# A nanobody against the polar loops of a leucine-rich repeat protein

A surface made largely of polar loops is a demanding place to bind. Its hydroxyls, amides and backbone groups already hydrogen-bond with water, so a binder must replace those bonds while finding rings and small nonpolar patches to pack against. The target here is a leucine-rich repeat domain-containing protein from Planctomycetota, and the binder is a nanobody (VHH). All structures and binding effects described here are computed, and none has been measured.

Target: MAGRKTRELMVTGFVLAAIGLPGCGGPEPDAEAKKVAQWVLKAGGTLTVSGAQRRIQSPADLPSGEFAILTIDLSQRPVRDKDLTNLIGLKNLQRLGLYQTEITDKGLKYLSGLQSLTELELSYTSITDKGLAELVKLKNLQKVYLTGTAVTDEGIKKLKEALPSVTVIRL

Starting nanobody: QVQLVESGGGLVQAEGSLRLSCLVSGDIFSRGQLGWYRQAPGKQREFVARINPLAETLYADSVRGRFTISKDNSKKTLYLQMGSLQPEDTAVYYCRLIYRGEYWGQGTQVTVSS

The two are predicted to dock like this:
Amino acid sequence: MAGRKTRELMVTGFVLAAIGLPGCGGPEPDAEAKKVAQWVLKAGGTLTVSGAQRRIQSPADLPSGEFAILTIDLSQRPVRDKDLTNLIGLKNLQRLGLYQTEITDKGLKYLSGLQSLTELELSYTSITDKGLAELVKLKNLQKVYLTGTAVTDEGIKKLKEALPSVTVIRL
Amino acid sequence: QVQLVESGGGLVQAEGSLRLSCLVSGDIFSRGQLGWYRQAPGKQREFVARINPLAETLYADSVRGRFTISKDNSKKTLYLQMGSLQPEDTAVYYCRLIYRGEYWGQGTQVTVSS
């Protein structure tokens, strides 16, 4: 049960205080958040956003103001590689679910900018060891699910060497 | 050790039906993700349908509603029931098994005439 890596800290150290760290507050909104959220919901997916306590399952549930997108679940939806271009520019995405989608190695290149991503679900997709090379760019990645993919023990070993803190789940 | 052998292809008229089979040797059939892909002349190989060990299925938009993927674990055989066939379905159809790597069959030709 990972995924709580955005814990807001009150100012706790002189170094942090010396650089004027912010107090408590939510993540900075994503510039295209409403457009992305509408695409996710139209595809049949769900998401979580700043300022809402419940998972968003329809457009009517979206906050009226600006928000950050925190998690996206597109599991079992007909999502293809090029559809992932919709995710480019999200600054706050922590978890992305692509379980049982059409995503391949080519689509993983569009995820390289998701620098807040800590958890990625790719089980029962068609990714291979080649796609794992794209994941090394996700420096904050902590957990990746690869059950039922074409990745091998050697590919997983290389991924862990590049990202020593990552946990790989492959049942 | 693991080999995939497709059969059931052939020539069929538009709006017709075919059933493809893929016999898998080896003991990983029930644990693998199984799928069908196709390649038309001059085009890249494309996804058609997949079925995972939990029997959850996924279809490409171009075949949804017309094709049905299924499997029989006791016979170690994957199936593709193709209905309402159109000339654009003409391709070599390949069976794929994914389990800690991937395995491909040699393909079977499906030709749909108008």
């Amino acid at each position: 049960m990972a995924g709580r890596k955005t814990r807001e800290l009150m100012v706790t150290g002189f170094v942090l205080a010396a650089i004027g760290l912010p107090g408590c507050g939510g993540p900075e909104p994503d510039a295209e958040a409403k457009k992305v959220a509408q695409w996710v919901l139209k595809a049949g997916g769900t998401l979580t956003v700043s300022g809402a306590q419940r998972r968003i399952q329809s457009p009517a549930d979206l906050p009226s103001g600006e928000f950050a997108i925190l998690t996206i679940d597109l599991s079992q939806r007909p999502v293809r590689d090029k559809d992932l271009t919709n995710l480019i520019g999200l600054k706050n995405l922590q978890r992305l679910g692509l379980y049982q989608t059409e995503i391949t190695d080519k689509g993983l290149k569009y995820l390289s900018g998701l620098q807040s991503l800590t958890e990625l679900e790719l089980s029962y997709t068609s990714i291979t060891d080649k796609g794992l090379a794209e994941l090394v760019k996700l420096k904050n990645l902590q957990k990746v699910y690869l059950t039922g993919t074409a990745v091998t023990d050697e590919g997983i070993k290389k991924l862990k060497e590049a990202l020593p803190s990552v946990t790989v789940i492959r049942l | 050790q693991v080999q995939l052998v497709e059969s059931g292809g052939g020539l069929v008229q538009a709006e017709g039906s075919l059933r493809l089979s893929c016999l898998v040797s080896g003991d990983i059939f029930s644990r693998g993700q199984l799928g069908w892909y196709r390649q038309a002349p001059g085009k890249q190989r494309e996804f058609v349908a997949r079925i995972n060990p939990l029997a959850e299925t996924l279809y490409a938009d171009s075949v949804r509603g017309r094709f049905t993927i299924s499997k029989d674990n006791s016979k170690k055989t994957l199936y593709l029931q193709m209905g309402s066939l159109q000339p654009e379905d003409t391709a070599v159809y390949y069976c794929r098994l994914i389990y800690r790597g991937e395995y491909w069959g040699q393909g079977t030709q499906v030709t749909v005439s108008s």

Numbering runs sequentially along each chain, without an antibody scheme. Substitutions are always in the binder, and each design is compared with the parent, the best design up to that point.

## CDR2 and its neighbors

The first design, R50K/E56D/Y59L/Y99F, is predicted to strengthen binding. Binder Lys50 keeps the arginine's hydrogen bonds to the backbone of target Thr101 and Tyr124, loses the one to Ser126, and packs against Gln100. The shorter Asp56 still bonds to target Tyr99 and, through its backbone, to Gln100, while its packing shifts from Tyr99 to Gln76. Binder Asn52 gains a bond to target Tyr99. Binder Leu59 only grazes the target, and Phe99 makes no lasting contact. A closer polar fit in CDR2 is plausible, but no single substitution can be credited. All four pass into the new parent.

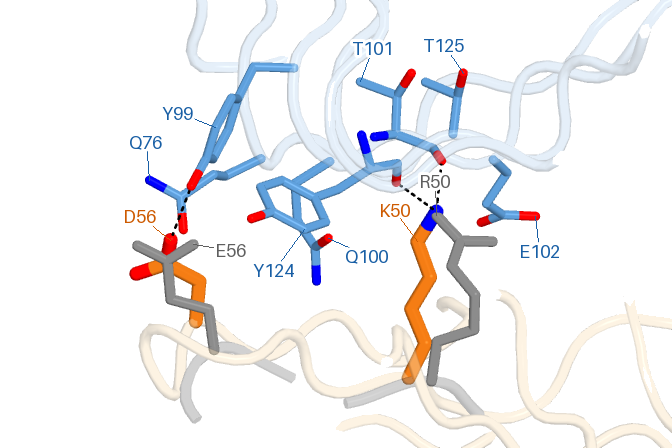
R50K and E56D near target Tyr99, Gln100, Thr101 and Tyr124, with old side chains in gray, new ones in orange and target residues in blue. Here and below, any dashes link polar atoms that lie close in one sampled model; some don't hold up in repeat predictions, and the text doesn't count them.

With Q33M/K50R/N52F/I98L, computed binding goes down sharply, and no reliable complex is modelled. In the parent, binder Gln33 bonds to the backbone of target Thr125 and Gly148, and Asn52 to target Tyr99. Methionine and phenylalanine cannot reproduce those bonds, which may contribute, although the four effects are inseparable.

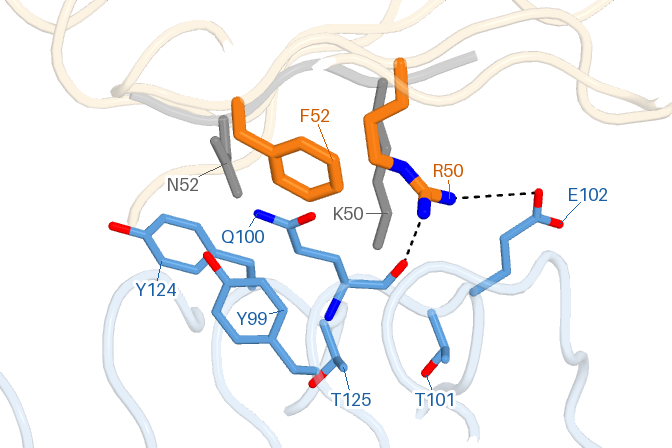
N52F and K50R near target Tyr99, Gln100 and Tyr124.

L58G is computed to be highly unfavorable. Binder Leu58 lies against target Arg77, Pro78 and Thr101, and without it the model finds no convincing placement. Glycine removes that nonpolar contact and loosens the backbone, and either could matter.

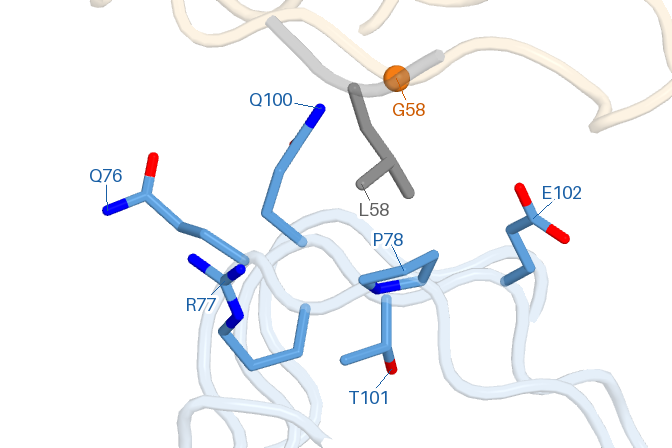
L58G beside target Arg77, Pro78 and Thr101.

## Hydrophobic side chains in CDR3 and CDR2

I98S is predicted to weaken binding. In CDR3, binder Ile98 covers target Thr149 and Ala150. Serine keeps the Ala150 contact and bonds to the Gly148 backbone, but leaves Thr149. Nearby, binder Tyr37 gains a bond to target Ser126 as Arg96 loses one, and binder Gly101 and Glu102 reach target Ala150. The new contacts apparently do not repay the lost packing and the Arg96 bond.

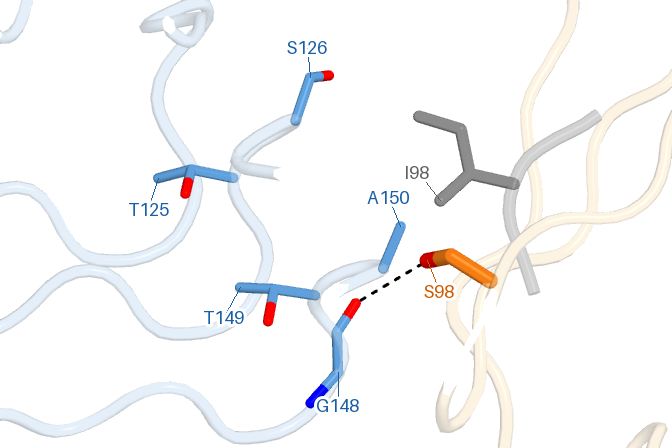
I98S beside target Gly148, Thr149 and Ala150.

For I51L/N52D/L54V/I98L, computed binding falls steeply, leaving no trustworthy structure. Binder Ile51 and Leu54 hardly reach the target in the parent, whereas Asn52 and Ile98 sit squarely on it. Aspartate brings a charge and cannot donate the amide's hydrogen bonds, and leucine moves the branch point at position 98. Either could contribute, but neither is isolated.

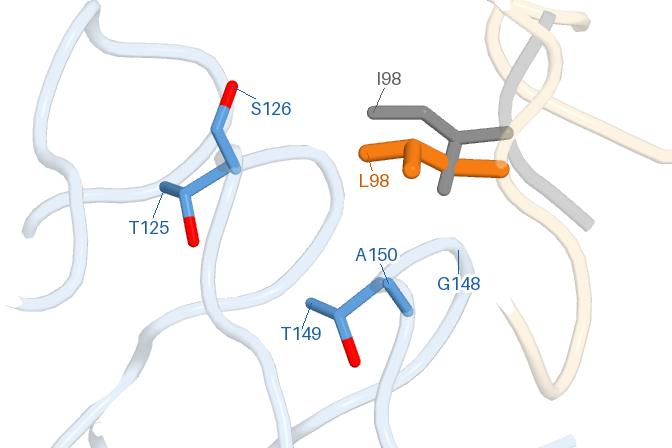
I98L beside target Thr149 and Ala150.

L58I is predicted to weaken binding greatly. Isoleucine matches leucine in size and is just as hydrophobic, yet the binder no longer settles on the target with any certainty. Together with the glycine result, this suggests that the patch at target Arg77, Pro78 and Thr101 needs leucine's particular shape.

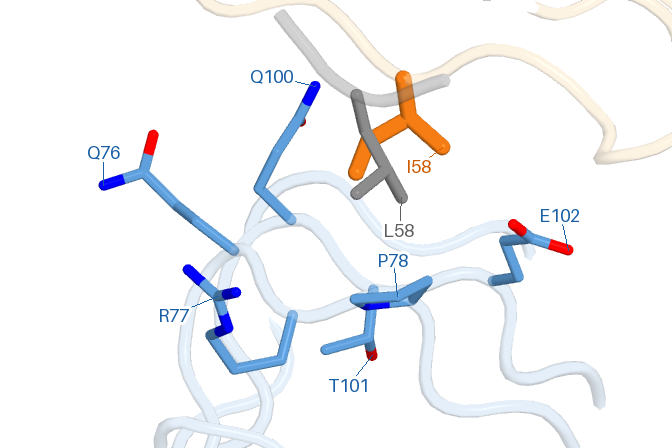
L58I beside target Arg77, Pro78 and Thr101.

Computed binding also drops far with L54Y. Binder Leu54 only brushes target Tyr99, so the parent's contacts do not explain why this design lacks a dependable binding mode. The larger ring may crowd the interface or disturb CDR2.

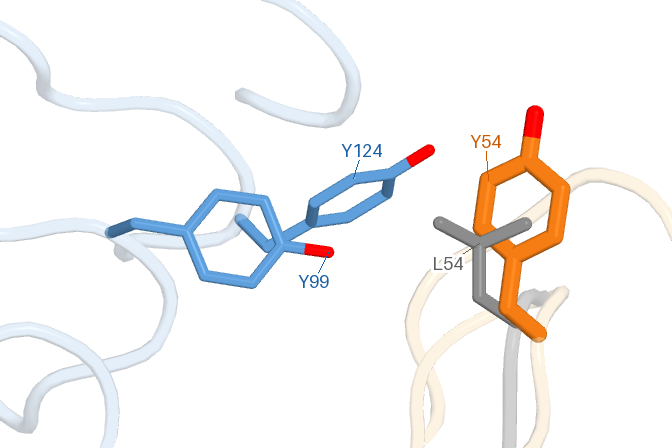
L54Y laid onto the parent's pose, near target Tyr99 and Tyr124.

## Polar groups around target Tyr124

Q33L is computed to be unfavorable. In CDR1, leucine packs on target Tyr124 as glutamine does, but cannot bond to the backbone of Thr125 and Gly148. Binder Tyr37 picks up a bond to target Ser126, which does not make up the difference. The glutamine amide therefore seems valuable for satisfying the target's backbone.

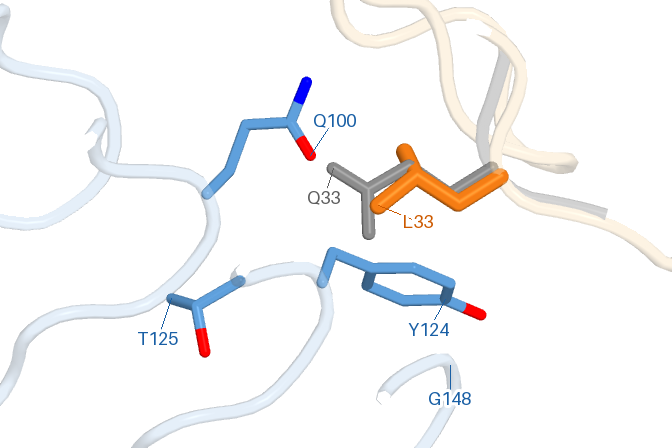
Q33L near target Tyr124, Thr125 and Gly148.

K50V/N52R/D56Y/R100L is predicted to weaken binding severely, and yields no credible complex. It replaces three CDR2 residues that together bond to target Tyr99, Gln100, Thr101 and Tyr124. Removing binder Arg100 could ease repulsion from target Arg170, but any such benefit is hidden, probably by the disruption of CDR2.

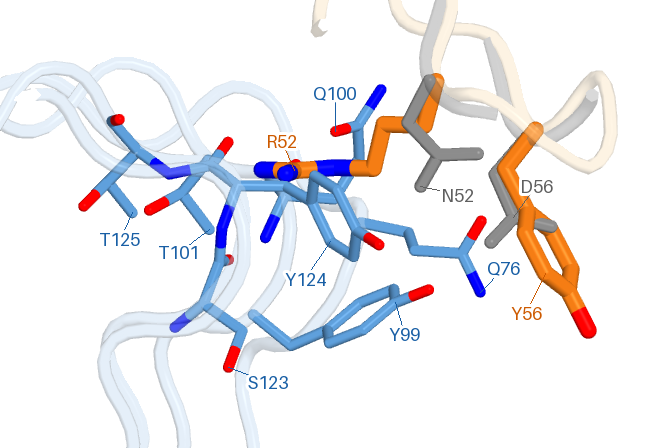
N52R and D56Y laid onto the parent's pose, near target Gln76, Tyr99, Gln100 and Tyr124.

## Binder positions 50 to 52 and the periphery

Computed binding goes up with I51V. Valine, like isoleucine, makes only glancing contact with target Gln100, and the gains appear elsewhere. Binder Lys50 forms a salt bridge with target Glu102, while framework Tyr37 packs against that glutamate and hydrogen-bonds to it. Removing one methyl group may let the neighboring residues seat better. This design becomes the parent.

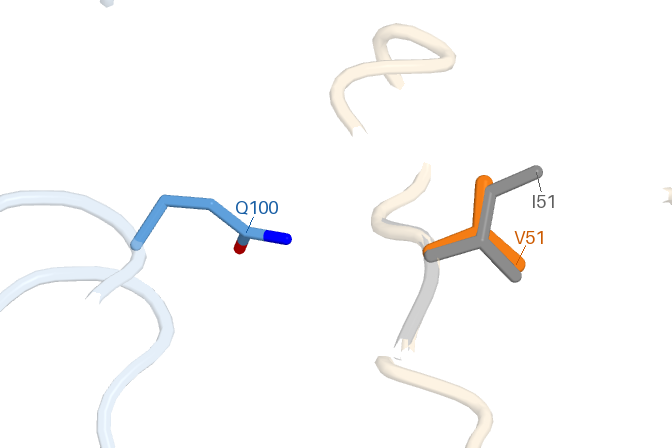
I51V near target Gln100.

I28K/V51I/L54Q/R100G is computed to be very unfavorable. Binder Gly100 makes a backbone bond with target Gly148, and Lys28, Ile51 and Gln54 have no persistent contacts. The salt bridge from Lys50 to target Glu102 disappears, along with the packing of Asp56 on target Gln100 and Leu58 on target Glu102. Losing the bridge is consistent with undoing I51V, but the other substitutions may share responsibility.

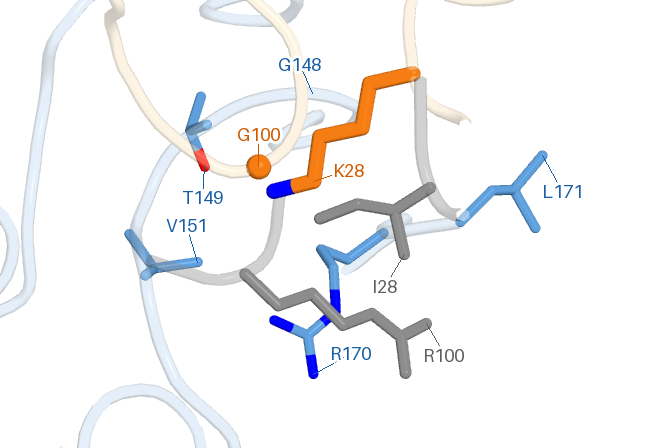
R100G and I28K, with target Gly148, Thr149 and Arg170 drawn.

K50R alone sends computed binding far down, with no secure placement of the binder. Lys50 bonds to the backbone of target Thr101 and Tyr124 while pairing with Glu102, and arginine's broader head may not fit that arrangement. The starting nanobody does accommodate arginine here, so the preference probably depends on the surrounding substitutions.

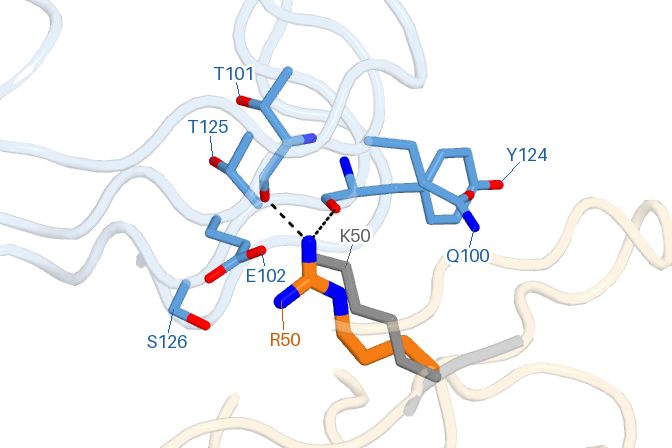
K50R near target Thr101, Glu102 and Tyr124.

N52Q is likewise predicted to weaken binding greatly. Binder Asn52 now bonds to target Tyr99 and Gln100 and packs against Gln100 and Tyr124. Glutamine offers the same amide one carbon farther out, yet gives no well-defined complex, suggesting that reach matters as much as chemistry.

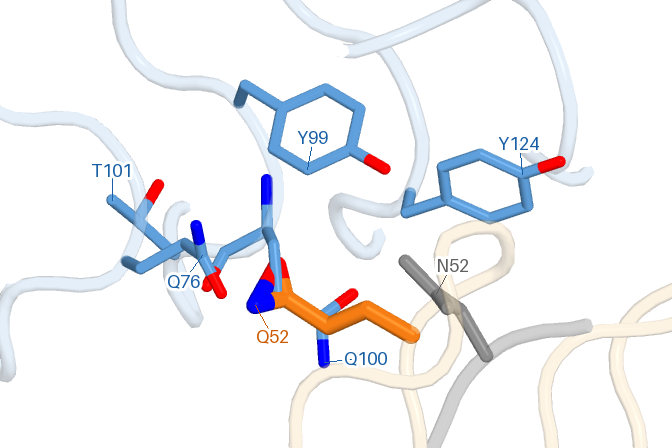
N52Q laid onto the parent's pose, near target Tyr99, Gln100 and Tyr124.

## CDR3 at target Ala150

I98P is computed to be strongly unfavorable, leaving the binder's position unresolved. Proline is unlikely to cover target Thr149 and Ala150 as isoleucine does. It also restricts the backbone and removes its NH, which may explain why it fares worse than serine.

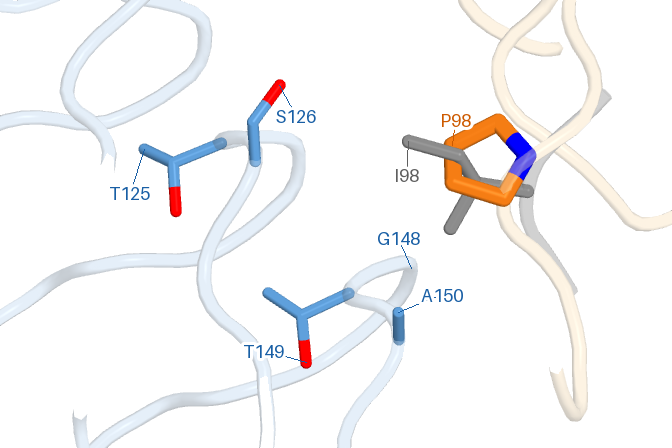
I98P laid onto the parent's pose, beside target Thr149 and Ala150.

E102L is predicted to strengthen binding. The binder's Glu102 has no consistent contact in the parent, whereas leucine packs on target Ala150. Binder Arg100 also no longer sits close to the like-charged target Arg170. Added nonpolar contact and reduced repulsion may both help, and the substitution is kept.

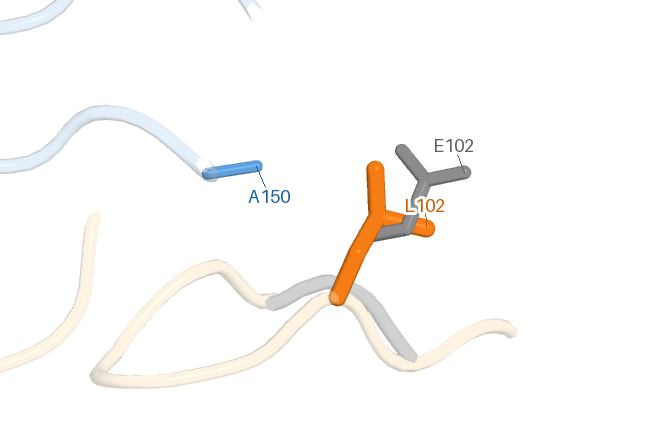
E102L beside target Ala150.

## The whole interface

The best design overall carries R50K/I51V/E56D/Y59L/Y99F/E102L. Its interface is modelled with confidence, and its predicted binding is far stronger than that of the starting nanobody.

Final nanobody: QVQLVESGGGLVQAEGSLRLSCLVSGDIFSRGQLGWYRQAPGKQREFVAKVNPLADTLLADSVRGRFTISKDNSKKTLYLQMGSLQPEDTAVYYCRLIFRGLYWGQGTQVTVSS

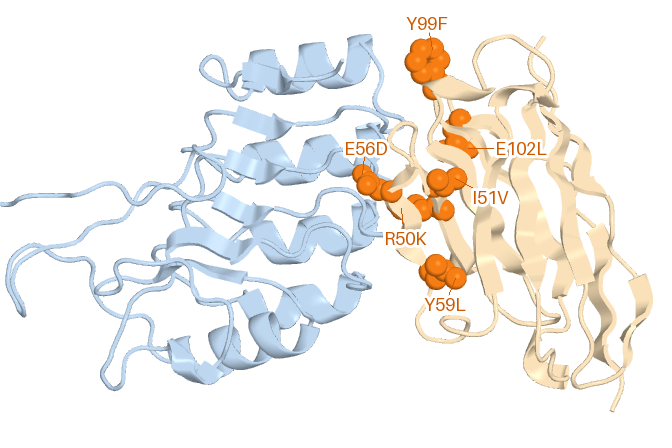
The final complex, with the target in pale blue, the binder in pale orange and side chains that differ from the start as orange spheres.

The predictions favor a polar center with closely matched side-chain lengths. Binder Gln33 supplies an amide for the backbone of target Thr125 and Gly148, and Asn52 a shorter one for target Tyr99 and Gln100, alongside Asp56. Lys50 bonds to the target backbone and, with valine at position 51, pairs with target Glu102. Binder Tyr37 and Arg96 bond to target Ser126.

Around that center, the predictions favor shaped hydrophobic contacts: binder Leu58 on target Arg77, Pro78 and Thr101, Ile98 on Thr149 and Ala150, and Leu102 on Ala150. They argue against leucine at binder position 33, tyrosine at 54, glycine at 58, and serine or proline at 98. Even the conservative substitutions K50R, N52Q and L58I are computed to be very costly, so chemical similarity is a poor guide at these positions.